Minibinder design against an aminomethyl transferase family protein from Chloroflexota

Target sequence: MNLQEWYQQSGGSLATDGIPLHFGDQTAEYNAAHAHAVLMDRSHEGRLETTGRDRLEIIQRISTNDVGHMAANEGRPTILTSPTGRIIDRLVAYNHGDKALITTEPGRGPAVRDYLQRQVFFNDEARIQDLGISTKQFTLHGPQAEAIVQIFAPQAGKQSYLECVDAQIDGVEVVFLKRKPLVGTQWVMIIPNEKAVEVWQSILTAGEQFGIQPAGSLTFNVLRIESGRPGVGHELSTDFIPLEAGLWDEVSFKKGCYTGQEIIARMESRNKLAKTMVTLNLSEMVESPVTLRVDGNTIGTLTSSVVTPHGEVVGIGFVKVPVAEAGKEVMVGENGVTAHILTLAGAQPPVLENR

Starting binder sequence: MTKEEMRAKFQALIDKYGPEETQRRFEAGADNPDNPFAKDAAEILEEVGDQINSAEGIFYDVVYENGIPIDDALFDFINDAFY

Co-folded model of the target and the binder:
Amino acid sequence: MNLQEWYQQSGGSLATDGIPLHFGDQTAEYNAAHAHAVLMDRSHEGRLETTGRDRLEIIQRISTNDVGHMAANEGRPTILTSPTGRIIDRLVAYNHGDKALITTEPGRGPAVRDYLQRQVFFNDEARIQDLGISTKQFTLHGPQAEAIVQIFAPQAGKQSYLECVDAQIDGVEVVFLKRKPLVGTQWVMIIPNEKAVEVWQSILTAGEQFGIQPAGSLTFNVLRIESGRPGVGHELSTDFIPLEAGLWDEVSFKKGCYTGQEIIARMESRNKLAKTMVTLNLSEMVESPVTLRVDGNTIGTLTSSVVTPHGEVVGIGFVKVPVAEAGKEVMVGENGVTAHILTLAGAQPPVLENR
Amino acid sequence: MTKEEMRAKFQALIDKYGPEETQRRFEAGADNPDNPFAKDAAEILEEVGDQINSAEGIFYDVVYENGIPIDDALFDFINDAFY
């Protein structure tokens, strides 16, 4: 019985790429993510490996964060940018032994592999391998997720965000990645294809005492939007620069040259950022993209929206900086729908700490 | 409007004035009534509608490709003209 057959027998409804959308009860999945733990198959996110002397340098010179000075097992998110600083892709790079492990956004693995391969010149020693054809990616989310990971990797409680640890699940070698959470805690596990069913079942069995449930991408999307996490094709696109999308922690202002640096650095140093990402509560569901207005004037764009299992309507949008205030009411489109800003989304620039 | 159409319209706009005059028109400002570049840009942006963020990104790319400095005058022009 393969993994997709197991999902279907468990009530799973699969997308065309074989990734579960849900396991029969989206309300229960959503509630478990907030109160307990959920296990998800996120194998449509990309997994790449680079090797050789220049395995990190090829990423360093074309992306926004300093990935060239990572400690052993340290990971850092970094943004692939255009020459004008526009977001192409978001990666997380890990210094993993004599290799670098790279994770990408959903559906972006092959494109990022091809892009990195084009950045390797004749005097570089760097090789790129796509691990997506030989591995699965499972994630745990929720306040009990780390306790489940600690059954297999007792040292997990000592790890900082964006660190990796190697451990075993029932004799299977697994790389564990601690991620910044959507809810509670988040752990990513990379598993050999041939062991994926065994590992999936082992995690569910171990997690029973913690209220684990399998969950699908429909729940992930609600968690993403609620938490203000930018998404590929929505906030992670060439329409925006990293600083607009709350990605201040994923840009180094101290590193050497990288693609798009001049524009990003000038906007930061000159305080020229005109818009920023926020989360919103909407009066009713409206499909993105759609304009946001105050007093009839366009002040932004709604870029993501979803109805939660509890009937709330939440979204992500970009608004002019003067409008970006919790509680501010805006109009959504032209049909009487209202929204109010809940939070600034993502990492924020330093406040005036030197006063 | 497609991204290809937006690019063509912004390129044609820059071609009409040339790079050096375009830069001076950024410095003149989007709200300046004596800035014909700003009026021409506004006509394009009216057709763009809800795709304003795509238009902004493409405009930066076209300006960059034409060798026009990406500076404070451009940032202010875009913030005033697009938003």

All structures and binding outcomes here were predicted by computation, and none was measured.

1. The first design made the change K39S in binder helix 3, where the lysine had no lasting contact with the target. Predicted binding was unchanged. The serine also stayed clear of the target, and although binder N53 gained a hydrogen bond to target K275, the starting binder remained the parent sequence.

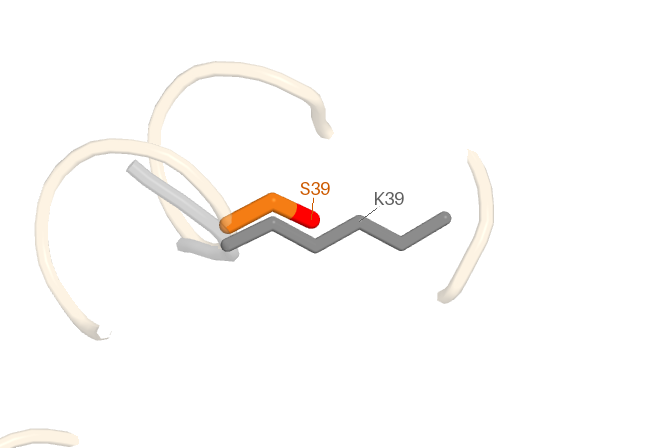
K39S, with the old side chain in gray and the new one in orange; target residues, blue in close-ups, are too distant to appear here. These views use one predicted model apiece and draw its polar contacts as dashes; a bond that most other predictions lack is treated as absent in the text.

2. R25F replaced an arginine in binder helix 2 that did not engage the target. The change was predicted to strengthen binding, and this design became the parent sequence. F25 made no steady contact with the target either, so the interface contacts did not explain the gain.

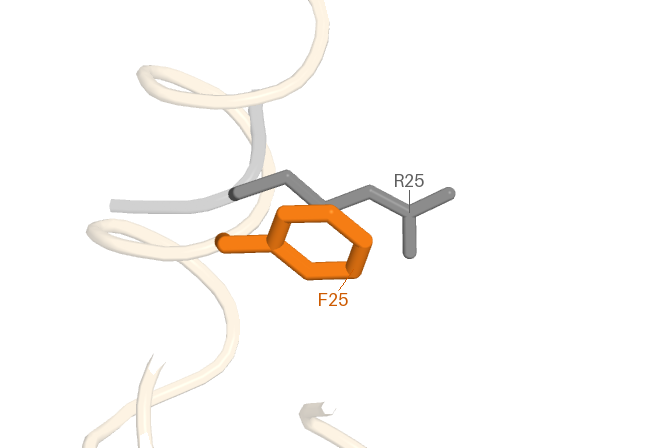
R25F, with no target residue near enough to be drawn.

3. This design combined K39S with Y60W in binder helix 4. K39 lay outside the interface, while Y60 rested against target R86. Predicted binding was improved, and both changes were carried forward. S39 remained out of contact, whereas W60 lay against target T84 and I263. Among other adjustments, binder I70 reached target E262 and binder N53 formed a hydrogen bond to target K275, while binder D50 lost its bond to the backbone of target T291. Since K39S alone had been neutral, the tryptophan was the likely source of the gain, perhaps because its larger ring could reach the nonpolar side chain of I263.

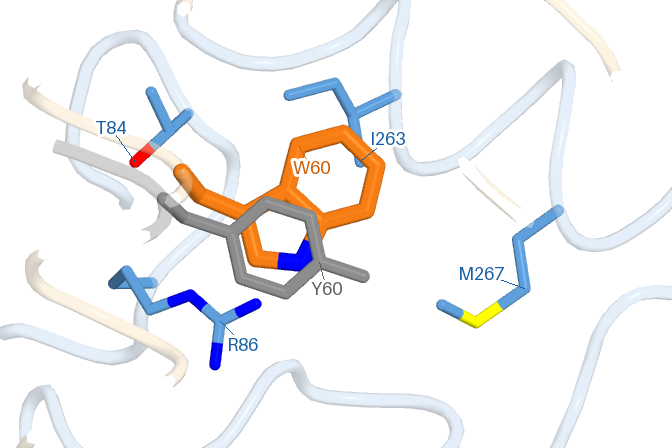
Y60W beside target T84, R86, I263 and M267.

4. I70R, in a binder loop, was paired with F75L in helix 5. I70 had touched target E262 and I263, and F75 had nestled among target I263, R266, M267 and K272. Predicted binding was sharply reduced, and the parent sequence was kept. R70 formed a salt bridge with target E262 and a hydrogen bond to the backbone of target P83 while still touching I263, but L75 no longer reached I263. The new polar contacts may have been poor compensation for weaker hydrophobic packing, although the loss could not be assigned to either change alone.

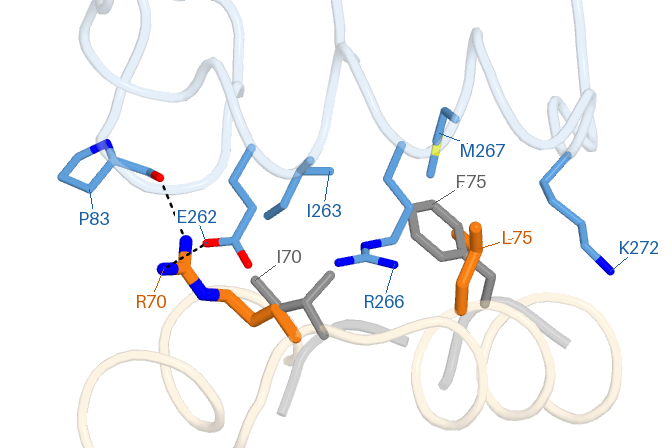
I70R and F75L with target P83, E262, I263, R266, M267 and K272.

5. G57A added a methyl group in binder helix 4, where the glycine had only grazed target R86 and T238. This was predicted to improve binding, and the design became the parent sequence. A57 settled against target R86 and D239. The methyl probably filled a small gap, and alanine's greater preference for helices may also have steadied this segment.

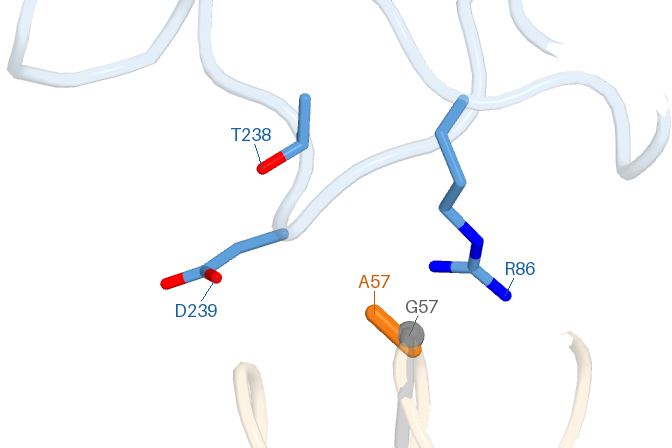
G57A next to target R86, T238 and D239.

6. W60Y restored the original tyrosine at a binder position where tryptophan now contacted target R86 and I263. The change was predicted to weaken binding and was not kept. Y60 held on to R86 but fell short of I263. Binder I70 also lost target E262, and binder N79 lost its contacts with target K272 and A274. This supported the inference that the larger ring mattered because it spanned the space between R86 and I263.

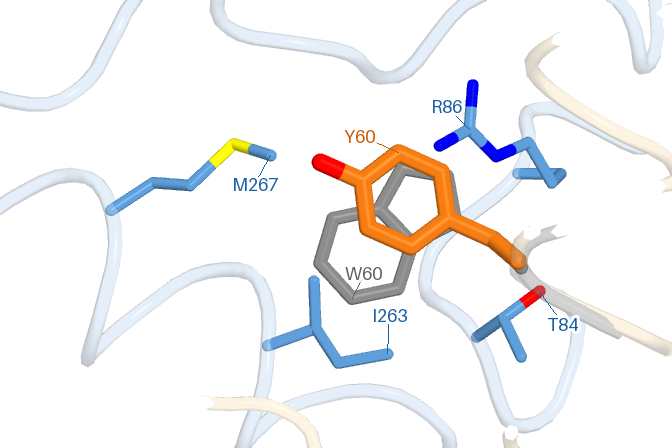
W60Y among target T84, R86, I263 and M267.

7. E46K reversed a charge in binder helix 3, at a glutamate with no persistent target partner. Predicted binding stayed about the same, and the parent sequence stood. K46 found no partner either, which probably explained why its charge mattered little. Binder D50 lost contact with target T291 at no evident cost.

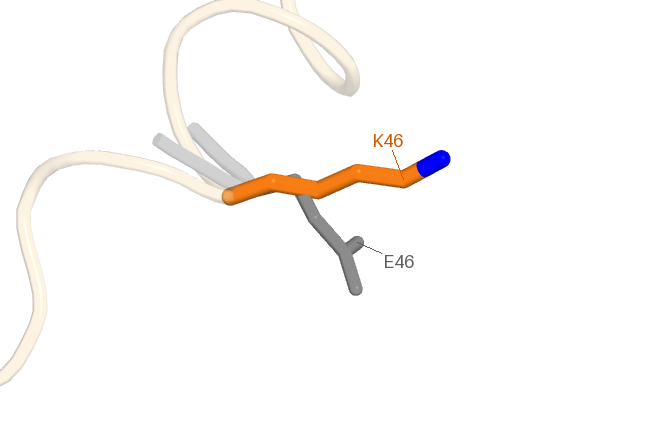
E46K, with no target residue within drawing distance.

8. I52V shortened a side chain in binder helix 4 that had made no stable contact with the target. The change left predicted binding essentially unaltered and was not carried forward. V52 likewise stayed off the target, suggesting that this position contributed little directly, despite lying in an interface helix.

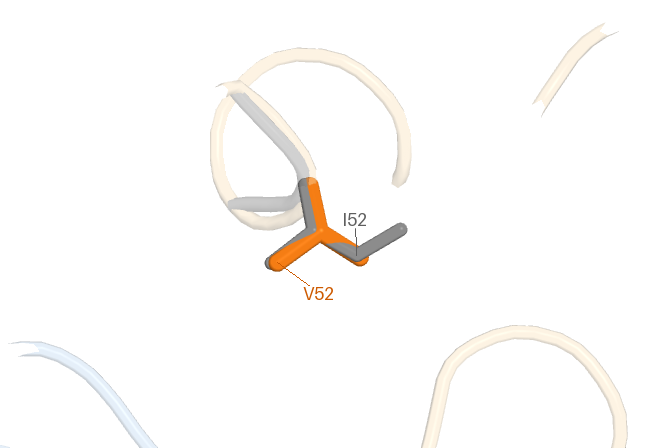
I52V, with no target residue close enough to show.

9. I52V and W60Y were then made together. In the parent sequence, I52 was clear of the target and W60 leaned on target R86 and I263. The pair was predicted to impair binding and was dropped. V52 just brushed target T301, while Y60 again kept R86 and lost I263. Contacts from binder N53, I70 and N79 also fell away. Given the results for each change alone, removing the tryptophan most likely caused the decline.

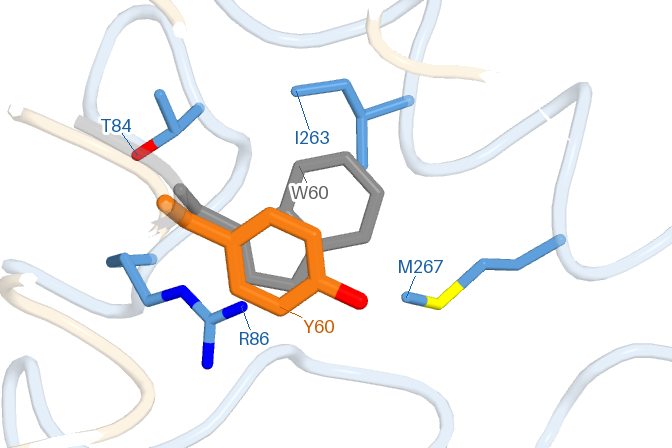
W60Y shown with target T84, R86, I263 and M267.

10. N53Y replaced an asparagine in binder helix 4 that sat against target D239 and F240 and hydrogen-bonded to target K275 and T301. Predicted binding was reduced, so the parent sequence was retained. Y53 touched target F240, K275, G300, T301 and F318 and bonded to the F318 backbone. However, the asparagine's hydrogen bonds and its D239 contact were gone, and binder N79 lost its hold on target K272 and A274. The bulky ring may have made its new contacts at the expense of the fit elsewhere.

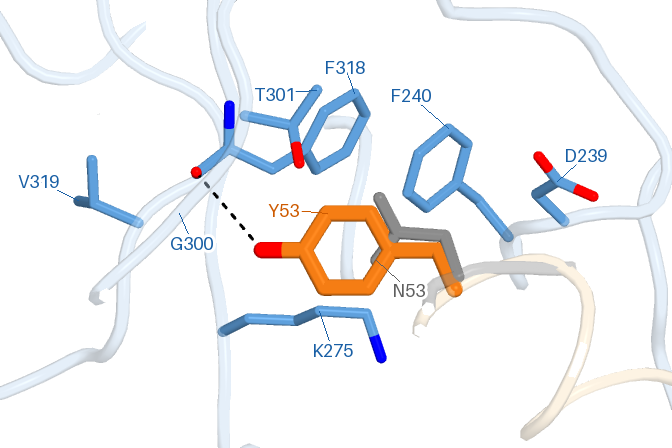
N53Y surrounded by target D239, F240, K275, G300, T301, F318 and V319.

11. This design joined D31K, at a binder loop position outside the interface, to N53A, which removed the amide that bonded to target K275 and T301. Predicted binding was unchanged, and neither change was adopted. K31 made no steady contact, while A53 still lay against target D239 and F240. Binder D50 gained hydrogen bonding to target T291, whereas binder N79 and Y83 lost bonds to target K272 and K275, respectively. Unless D31K or the D50 contacts compensated, the N53 hydrogen bonds appeared dispensable, pointing to bulk as the likelier problem with tyrosine.

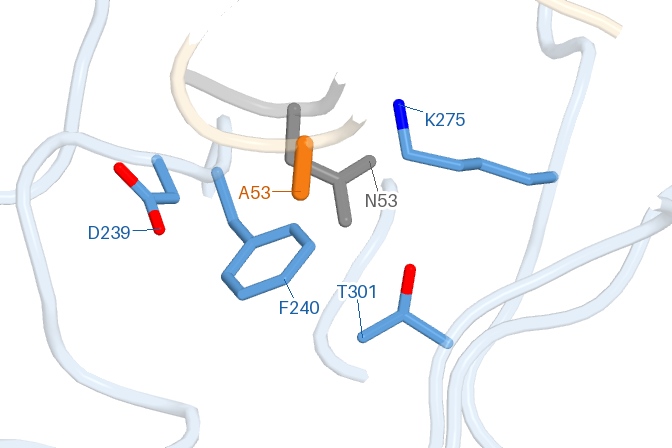
N53A near target D239, F240, K275 and T301.

12. Y64H and F75Y altered aromatic residues in binder helices 4 and 5. Y64 had covered target P83 and T84, and F75 had contacted target I263, R266, M267 and K272. Together the changes were predicted to weaken binding, and both were discarded. H64 retained only T84, and Y75 exchanged packing against I263 for a hydrogen bond to its backbone. Uncovering the proline or bringing a hydroxyl into a largely nonpolar contact could each have been costly, but this design did not separate them.

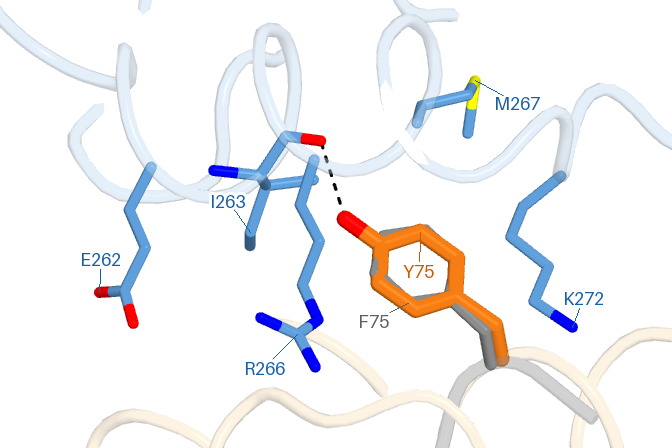
F75Y with target E262, I263, R266, M267 and K272.

13. A57L enlarged the binder alanine that sat against target R86 and D239. Predicted binding was greatly reduced, and alanine stayed in the parent sequence. L57 touched the same residues, but the binder shifted on the target, and binder N53 lost its contacts with target D239, F240 and K275. The gap seemed to have room for a methyl group, with glycine underfilling it and leucine pushing the helix out of place.

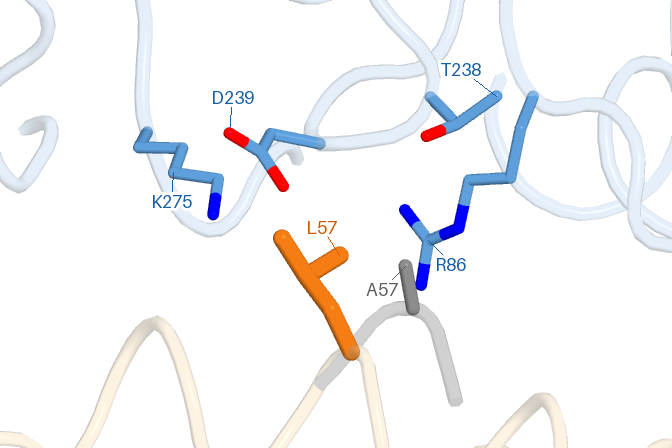
A57L alongside target R86, T238, D239 and K275.

14. Y83N changed the binder's C-terminal residue, which had lain against target K275 and K320, hydrogen-bonding to K275 and, through its backbone, to K320. There was no appreciable change in predicted binding, and the parent sequence was kept. N83 preserved that hydrogen bonding and touched target A274, while binder F75 and D76 gained contacts with target R270 and binder D72 and F75 lost packing against target K272. The ring appeared unnecessary, perhaps because the polar contacts survived.

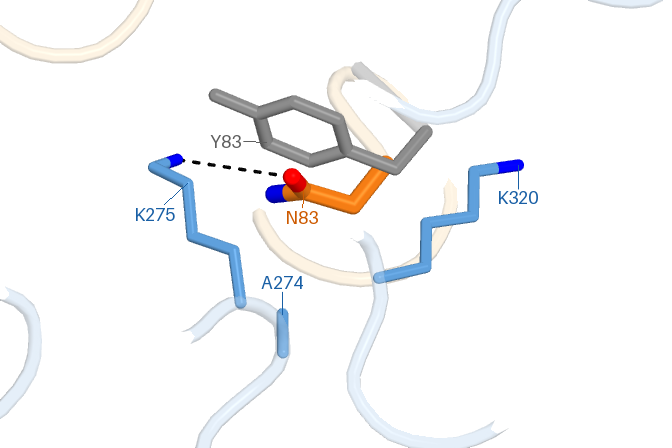
Y83N beside target A274, K275 and K320.

The best design overall was design 5, which carried R25F, K39S, G57A and Y60W. Its predicted binding was much improved over the start, and its interface was modeled with confidence.

Final binder sequence: MTKEEMRAKFQALIDKYGPEETQRFFEAGADNPDNPFASDAAEILEEVGDQINSAEAIFWDVVYENGIPIDDALFDFINDAFY

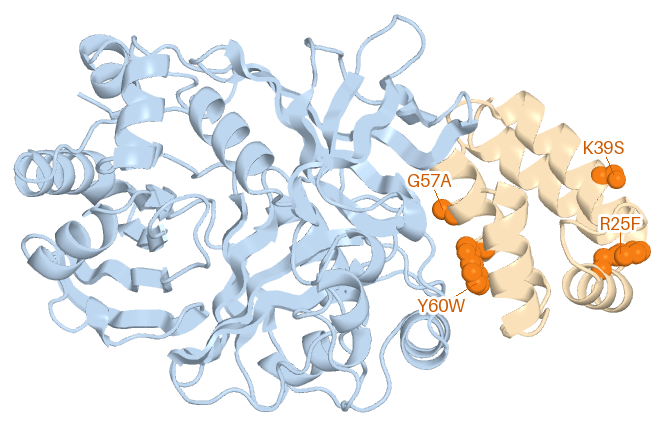
The whole final complex, with the target in pale blue, the binder in pale orange and side chains that differ from the start as orange spheres.

Against this target, the predictions favored a close fit along binder helix 4. Position 57 was best as alanine, tucked against target R86 and D239, and position 60 as tryptophan, large enough to reach from target R86 to I263. Position 53 suited a compact side chain, asparagine or alanine, beside target D239 and F240. The predictions also favored keeping binder Y64 over target P83 and T84, and hydrophobic binder I70 and F75 around target I263, though these were only changed in pairs. Binder F25 helped for reasons the contacts did not reveal.

Acidic binder residues E56, D72 and D76 formed salt bridges with target K275, R270 and K272, respectively, but were never varied. Binder positions 39, 46, 52 and 83 tolerated the changes tried. The predictions argued against bulky side chains at 53 or 57, a smaller ring at 60 and, more tentatively, trading nonpolar packing near target I263 for extra polar contacts.